The target is a glutathione S-transferase from Actinomycetes, possibly a single domain of it: MILHICPRDAWDPSAASYEGDTLATEGFIHCSPPDWVHVPATARFRGRTDLLVLEIDPALVDVPVVWEDGVPPSPDGRQFPHIYGPLPVSAVMTVSPYPPREDGSFPPLG

The starting binder is a nanobody: EVQLVESGGGVVQPGGSLRLSCAASGFTSSASRMYWYRQAAGIERELIASIFTDKYTYYVDSVKGRFTISRDNSENTMYLQMNSLRAEDTGLYYCARMVFERRGGQLYSGESNRYWGQGTLVTVSS

Here is the predicted structure of the unmutated complex.
Amino acid sequence: MILHICPRDAWDPSAASYEGDTLATEGFIHCSPPDWVHVPATARFRGRTDLLVLEIDPALVDVPVVWEDGVPPSPDGRQFPHIYGPLPVSAVMTVSPYPPREDGSFPPLG
Amino acid sequence: EVQLVESGGGVVQPGGSLRLSCAASGFTSSASRMYWYRQAAGIERELIASIFTDKYTYYVDSVKGRFTISRDNSENTMYLQMNSLRAEDTGLYYCARMVFERRGGQLYSGESNRYWGQGTLVTVSS
């Protein structure tokens, strides 16, 4: 299971697929493992109260899911899953709110 | 052995156009991401554009709207159409290809999976 964070306004469960804002500009959708999603969430979305977590079954994704360096690379060499194409909405198993802590950081989920 | 060969470089006046080609051979997978980098004299090599399949593209801001990356998957050839060229576009242009490595049921890539061509020179001068 891999996770993607997006604003509530970017998610349309009635669509056939989800692209987010990075597929057109970076060539892939950013994802994280459950035990590390809070790091990019805190770095990129500190204090945001409108975020959703999409739990994705990579076996249901019909484009390559590739584990590689993050953007920017993690100092410890940790790799992240990137989805190289539109994400089928049917591959999203669960959608949940992801609220920050009082200090704006995000809690671990795994 | 894998090989990437760039071509199409040359001398052009400001405002002119060039089309670069990168021919790939020896690769066993078409599921890969290909890149154009450029290197000006005295500067580190910088990524300028990338493409996965024939439609998922990325451009740095300095070339958006002027450069178009494209790919012919049947010929393993990537192109960079460069329009409205400026003096600051002068440099050695490299193509690169990221090969995805399968480990178990997952795909991986990293710096050791990136292959480089030898480059083609573009000079923009009046």
């Amino acid at each position: 299971m891999i996770l993607h964070i997006c604003p509530r306004d970017a998610w349309d469960p009635s669509a056939a697929s989800y692209e987010g804002d990075t597929l057109a500009t970076e060539g892939f959708i950013h994802c994280s493992p459950p035990d590390w999603v809070h790091v990019p969430a805190t770095a990129r979305f500190r204090g945001r109260t409108d975020l959703l977590v999409l739990e994705i079954d990579p076996a249901l994704v019909d484009v390559p899911v590739v584990w590689e360096d993050g953007v920017p690379p993690s100092p410890d060499g940790r790799q992240f899953p990137h989805i190289y194409g539109p994400l089928p909405v049917s591959a999203v198993m669960t959608v949940s709110p992801y609220p920050p802590r009082e200090d704006g950081s995000f809690p671990p989920l795994g | 052995e894998v090989q990437l060969v760039e071509s199409g470089g040359g001398v052009v006046q400001p405002g002119g156009s060039l089309r670069l080609s990168c021919a790939a051979s020896g690769f066993t997978s078409s599921a890969s991401r290909m890149y154009w980098y450029r290197q000006a004299a005295g500067i580190e090599r910088e990524l300028i554009a990338s493409i996965f399949t024939d439609k998922y593209t990325y451009y740095v801001d300095s070339v958006k709207g002027r450069f178009t990356i494209s790919r012919d998957n049947s010929e393993n050839t990537m192109y960079l159409q460069m329009n409205s060229l400026r003096a600051e576009d002068t440099g050695l242009y490299y193509c690169a290809r990221m090969v995805f490595e399968r480990r178990g049921g997952q795909l991986y890539s990293g710096e050791s999976n990136r292959y480089w061509g030898q480059g083609t020179l573009v000079t923009v001068s009046s």

The site combines the target's strand residues Val65 to Glu68 with loops carrying Glu19, Leu23 to Phe28, Val63, Pro64, Gln79 and Tyr84 to Pro86. Both chains are numbered sequentially, without an antibody numbering scheme. Every structure and outcome here is computed, and no binding has been measured. Each step modifies the reference, meaning the best design so far.

## Step 1: position 33

Swapping arginine 33 to isoleucine in CDR1 is predicted to strengthen binding greatly. The model cannot place the starting nanobody reliably, but Ile33 now rests against the target's Pro64 and Tyr84. A compact hydrophobic side chain probably suits these rings better than a long, charged one. This becomes the reference.

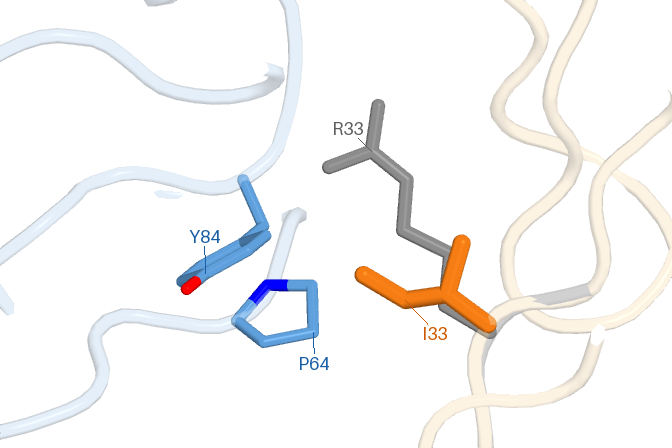
Arginine 33 (gray) to isoleucine (orange) beside target Pro64 and Tyr84 (blue), with the old binder laid onto the new pose. These views use one predicted model apiece and draw its polar contacts as dashes; the text follows the consensus of the predictions, so the two can differ.

## Step 2: positions 57 and 114

Threonine 57 to tryptophan in CDR2, with arginine 114 to tyrosine in CDR3, is predicted to weaken binding. The original residues graze target Pro86 and Tyr84, respectively, and neither aromatic replacement finds a lasting partner. Such faint contacts leave the decline largely unexplained.

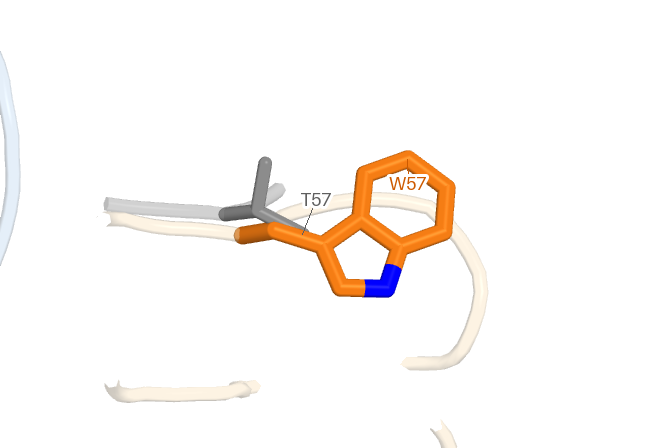
Threonine 57 to tryptophan, with no target residue near enough to draw.

## Step 3: positions 56 and 98

With tyrosine 56 to arginine in CDR2 and methionine 98 to leucine in CDR3, the design is far less likely to bind, by the model. In the reference, Tyr56 lies against target Asp62 and Val63, and Met98 against target Tyr84. The variant has no dependable pose, and either swap could be responsible.

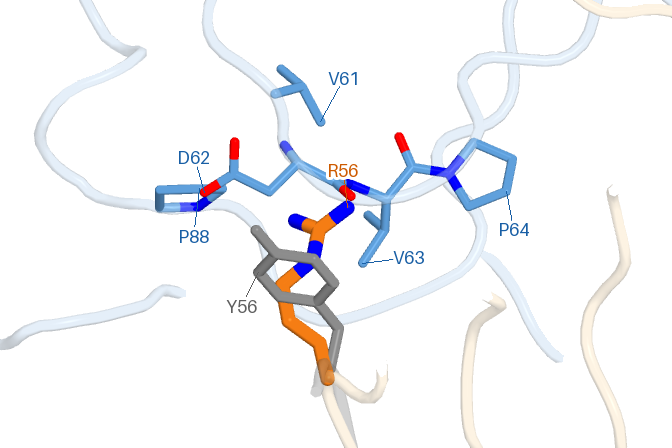
Tyrosine 56 to arginine, overlaid on the earlier pose near target Val61 to Pro64 and Pro88.

## Step 4: positions 33 and 58

Isoleucine 33 to phenylalanine, with tyrosine 58 to tryptophan in CDR2, is predicted to be strongly deleterious. The reference's Tyr58 sits among target Glu19, Leu23, Ala24 and Pro86 and hydrogen-bonds to the Ala24 backbone. Both swaps enlarge residues already in contact, so crowding may be why the model can no longer place the binder.

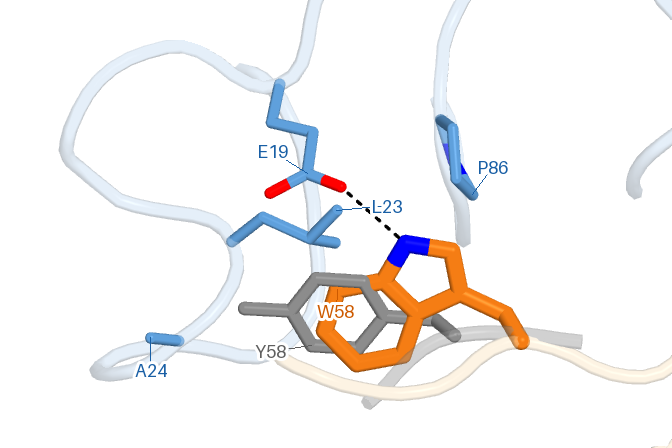
Tyrosine 58 to tryptophan, with target Glu19, Leu23, Ala24 and Pro86.

## Step 5: position 100

Changing phenylalanine 100 to isoleucine in CDR3 gives a design predicted to bind more weakly. The ring spans target Pro64 and Val66, whereas the shorter isoleucine reaches only Pro64. The binder's Phe52 also leaves target Val63, and its Tyr58 leaves target Glu19.

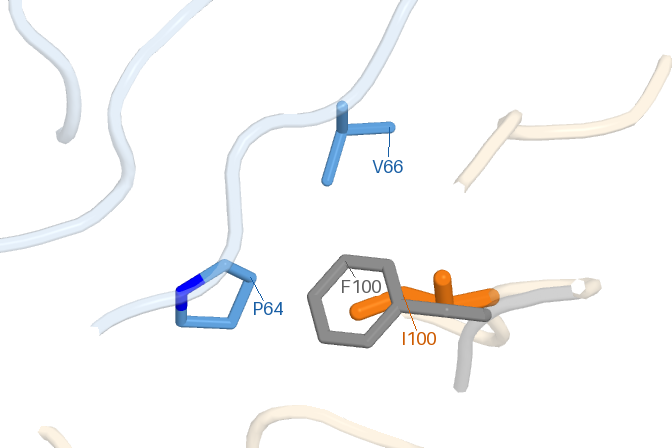
Phenylalanine 100 to isoleucine beside target Pro64 and Val66.

## Step 6: position 100

Phenylalanine 100 to tryptophan is predicted to weaken binding sharply. The larger ring keeps target Pro64 and Val66 and adds Tyr84, but the binder's Ile33, Phe52 and Tyr58 lose target Pro64, Val63 and Glu19, respectively. The extra bulk seems to unsettle the surrounding interface.

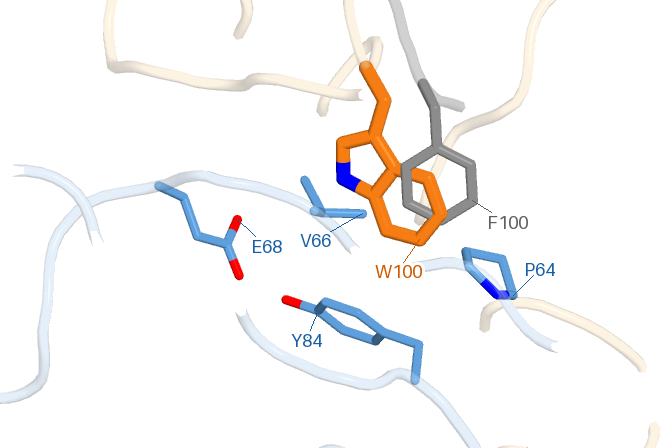
Phenylalanine 100 to tryptophan among target Pro64, Val66, Glu68 and Tyr84.

## Step 7: positions 100 and 106

Pairing phenylalanine 100 to leucine with glutamine 106 to glycine, both in CDR3, is predicted to be deleterious. Leucine still covers target Pro64 and Val66, but glycine gives up the glutamine's contact with target Trp67. Binder Phe52 and Tyr58 lose the same contacts as in step 5, although Arg114 gains a hydrogen bond to target Tyr84.

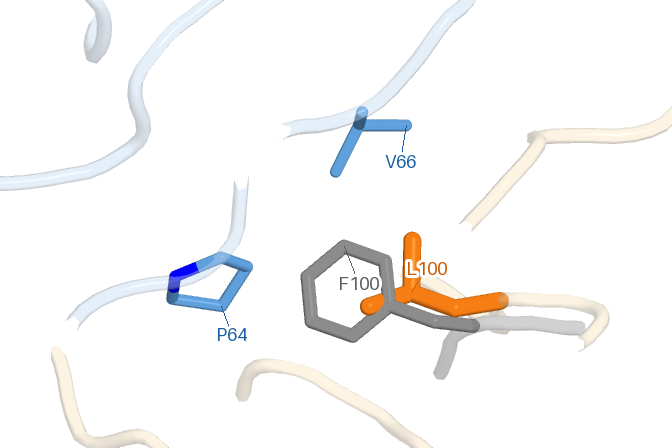
Phenylalanine 100 to leucine against target Pro64 and Val66.

## Step 8: position 35

Tyrosine 35 to alanine in CDR1 makes binding less likely, by the model. The tyrosine only brushes target Tyr84, and alanine has no stable contact, yet the effects spread. Binder Leu47 takes over target Ala24 from Tyr58, and binder Lys64 loses its salt bridge to target Glu19. Bulk at 35 may help set how the nanobody sits.

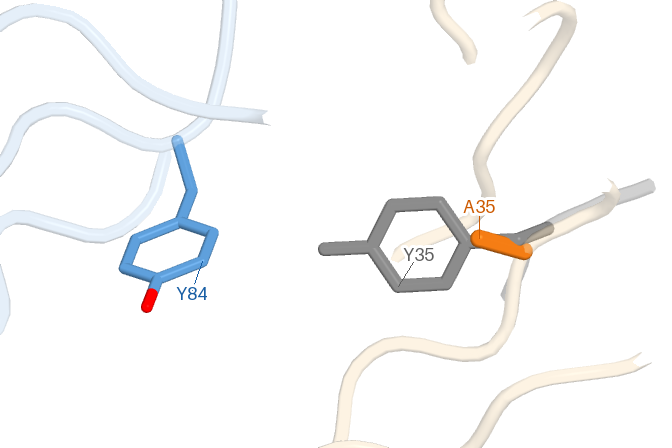
Tyrosine 35 to alanine near target Tyr84.

## Step 9: position 100

Phenylalanine 100 to threonine is predicted to weaken binding. The small polar residue holds target Val66 but loses Pro64, and new bonds from binder Arg114 to target Glu68 and Tyr84 do not make up the difference. In this pose, phenylalanine appears to offer the best balance of reach and bulk.

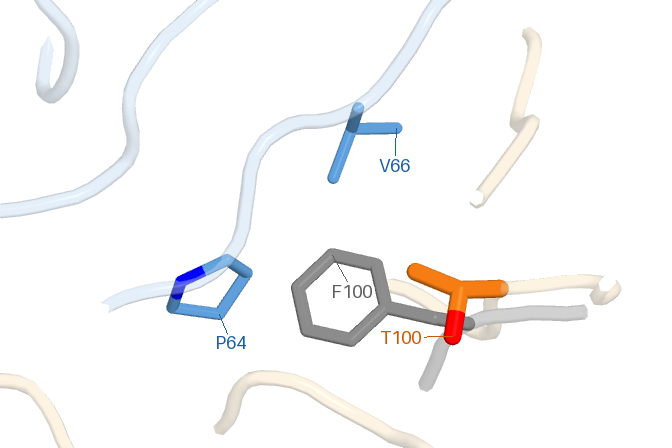
Phenylalanine 100 to threonine, with target Pro64 and Val66.

## Step 10: positions 35 and 108

With tyrosine 35 to methionine and tyrosine 108 to tryptophan, the nanobody is predicted to bind more weakly. Met35 loses the light touch on target Tyr84, while Trp108 in CDR3 keeps target Trp67 and adds Gln79. As in step 8, binder Phe52, Tyr58 and Lys64 lose contacts, which suggests, without proving, that removing the ring at 35 matters.

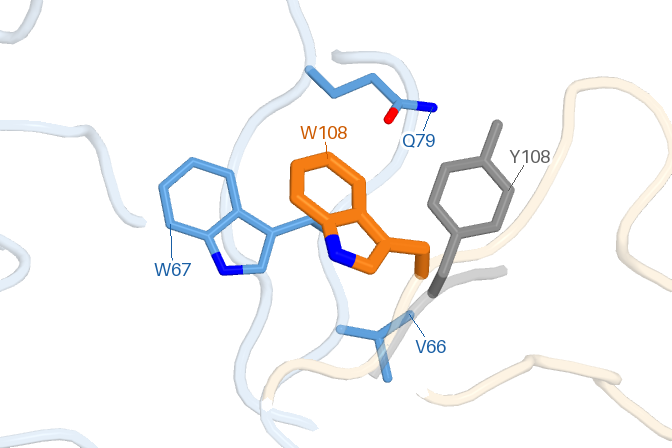
Tyrosine 108 to tryptophan near target Val66, Trp67 and Gln79.

## Step 11: positions 58 and 109

Tyrosine 58 to arginine, with serine 109 to arginine in CDR3, is predicted to be deleterious. Arg58 forms a salt bridge with target Glu19, and Arg109 with target Glu68. However, the old hydrogen bonds to the backbones of target Ala24 and Trp67 disappear. Matching charges may not repay the loss of main-chain pairing between binder residue 109 and the target strand.

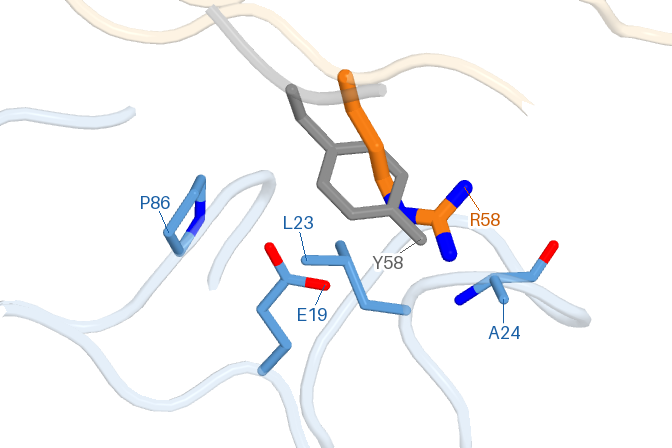
Tyrosine 58 to arginine among target Glu19, Leu23, Ala24 and Pro86.

## Step 12: positions 106 and 114

Glutamine 106 to phenylalanine and arginine 114 to valine together make binding far less likely, by the model. Gln106 rests on target Trp67 in the reference, and Arg114 skims target Tyr84. With both made hydrophobic, no reliable pose emerges, and the contacts do not reveal why.

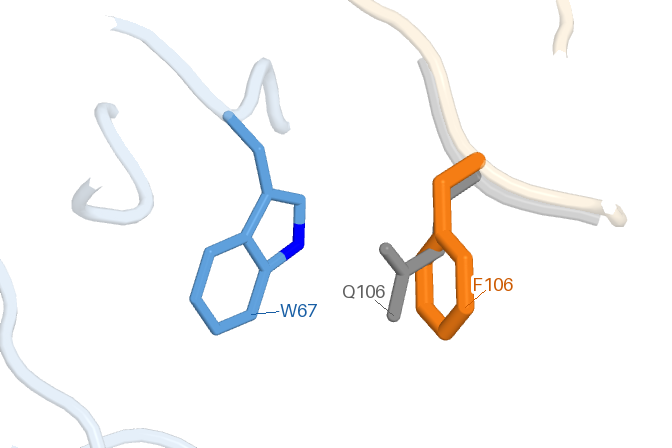
Glutamine 106 to phenylalanine beside target Trp67.

## Step 13: positions 58 and 98

With tyrosine 58 to lysine and methionine 98 to lysine, the design is predicted to bind more tightly. Lys58 keeps the packing against target Glu19, Leu23 and Ala24 and adds a salt bridge to Glu19. Lys98 trades packing on target Tyr84 for a hydrogen bond to it and a salt bridge to target Glu68. Lysine plausibly suits these mixed surfaces because it has a hydrocarbon stem and a charged tip, though neither swap is tested alone.

The pose shifts: binder Ile33 and Phe52 leave target Pro64, while binder Tyr35 and Leu47 reach target Gly27 and Thr25, respectively. Both lysines join Ile33 in the reference.

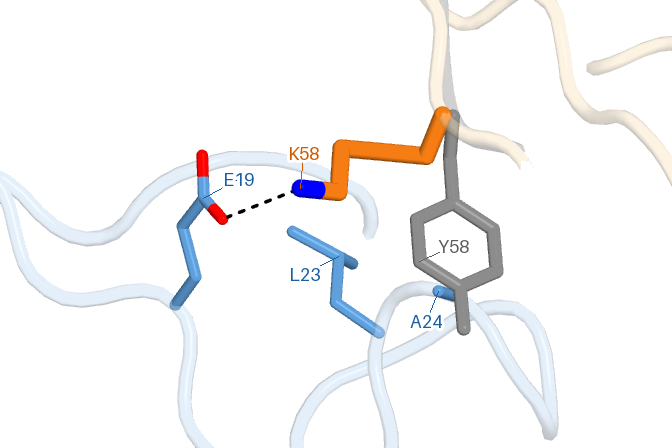
Tyrosine 58 to lysine near target Glu19, Leu23 and Ala24, with the old binder laid onto the new pose.

## Step 14: position 54

Aspartate 54 to asparagine in CDR2 is predicted to weaken binding greatly. The aspartate has no steady partner, whereas asparagine hydrogen-bonds to the backbone of target Asp62. Meanwhile, binder Tyr35 and Leu47 let go of target Gly27 and Thr25. The new bond may draw the binder off that loop, but the contacts hardly explain so large a drop.

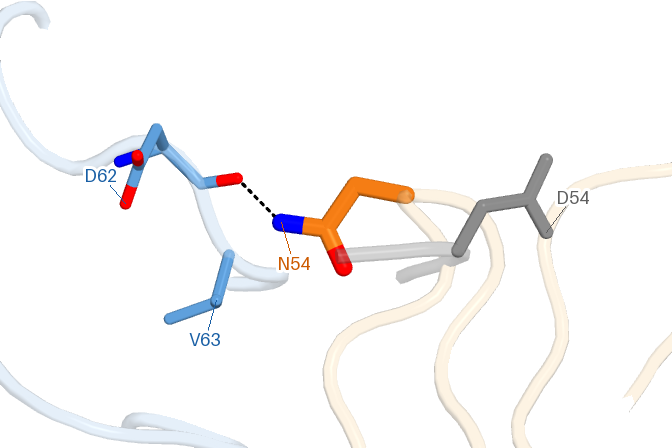
Aspartate 54 to asparagine near target Asp62 and Val63, with the old binder superposed on the new pose.

## Step 15: positions 56 and 59

Tyrosine 56 to leucine and tyrosine 59 to arginine, both in CDR2, are together predicted to be strongly deleterious. In this reference, Tyr56 hydrogen-bonds to target Glu19 and lies against Glu19, Leu23 and Pro86. Leucine, lacking the ring and hydroxyl, keeps none of this, and the pose moves. Position 59 is peripheral before and after, so the loss of Tyr56 is the likelier cause.

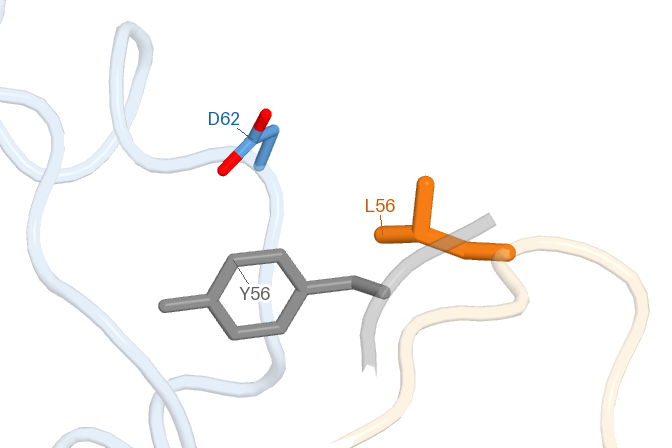
Tyrosine 56 to leucine near target Asp62, with the old binder overlaid on the new pose.

## Step 16: positions 59 and 100

Tyrosine 59 to phenylalanine with phenylalanine 100 to leucine is predicted to be roughly neutral. Position 59 still grazes target Ala24. Leu100 keeps target Pro64 and Val66 but drops Tyr84, which Phe100 reaches in this reference. New packing by binder Lys98 on that tyrosine may compensate. The reference is unchanged.

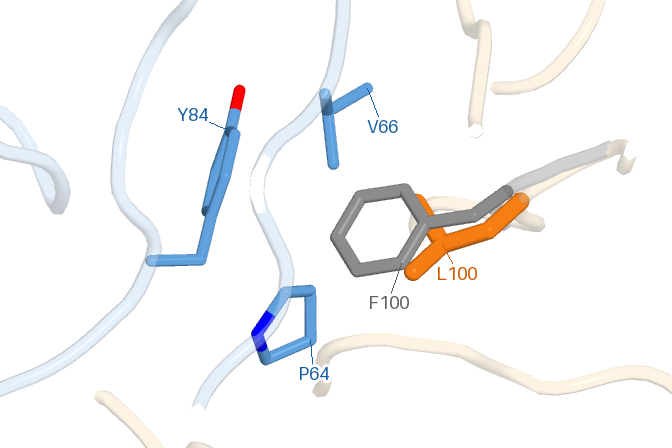
Phenylalanine 100 to leucine among target Pro64, Val66 and Tyr84.

## Step 17: positions 35 and 109

Tyrosine 35 to tryptophan with serine 109 to glycine is predicted to strengthen binding. Position 35 moves from target Gly27 onto Tyr84, which binder Phe100 vacates. Gly109 loses contact with target Glu68 but preserves the main-chain hydrogen bond to Trp67. Binder Thr53 also meets target Pro64, and Arg114 bonds to the backbone of target Glu26. The broader ring may cover Tyr84 better, but the two contributions cannot be separated. Both swaps are kept.

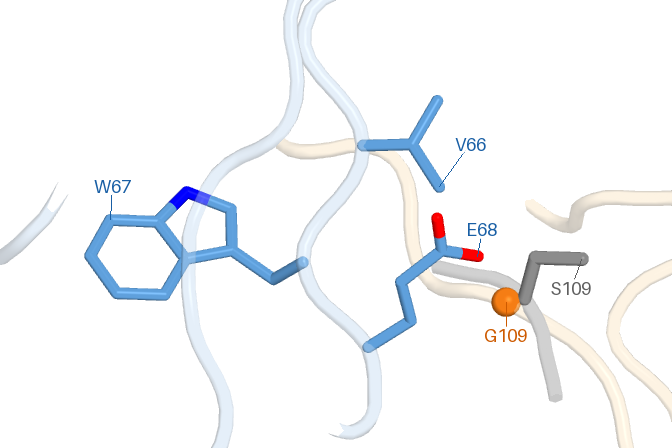
Serine 109 to glycine alongside target Val66, Trp67 and Glu68.

## What the predictions favor

The best design overall carries Ile33, Trp35, Lys58, Lys98 and Gly109: EVQLVESGGGVVQPGGSLRLSCAASGFTSSASIMWWYRQAAGIERELIASIFTDKYTKYVDSVKGRFTISRDNSENTMYLQMNSLRAEDTGLYYCARKVFERRGGQLYGGESNRYWGQGTLVTVSS

It is predicted to bind far more tightly than the start, though confidence in its interface is only moderate.

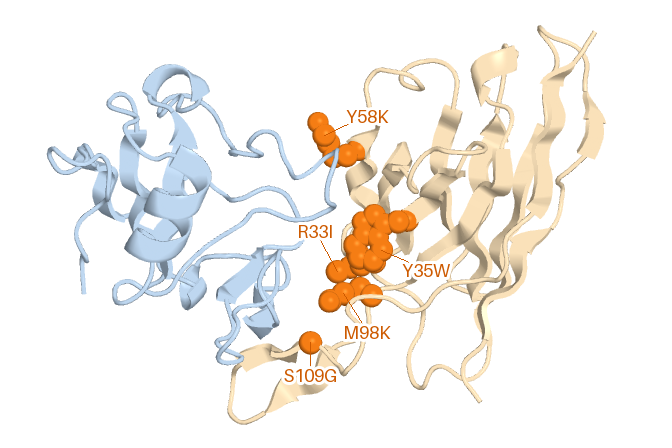
The final complex, with the target pale blue, the binder pale orange and side chains that differ from the start as orange spheres.

The predictions favor hydrophobic cover for target Pro64, Val66 and Tyr84: a compact residue at binder position 33, a large aromatic at 35, and phenylalanine at 100, where leucine appears tolerable in the shifted pose. They favor lysines at binder positions 58 and 98 facing target Glu19 and Glu68, with binder Phe52 and Tyr56 retained against the target's loops. In CDR3, they favor main-chain bonds from 107 and 109 to target Trp67, a small residue at 109, and Gln106 and Tyr108 resting on that tryptophan.

On the binder, they disfavor arginine at 33, alanine at 35, asparagine at 54, and isoleucine, threonine or tryptophan at 100. Replacing Tyr56, Gln106 or Arg114 also looks risky, though that evidence comes only from paired swaps. In these models, an added contact is no gain if the rest of the interface loosens to make room for it.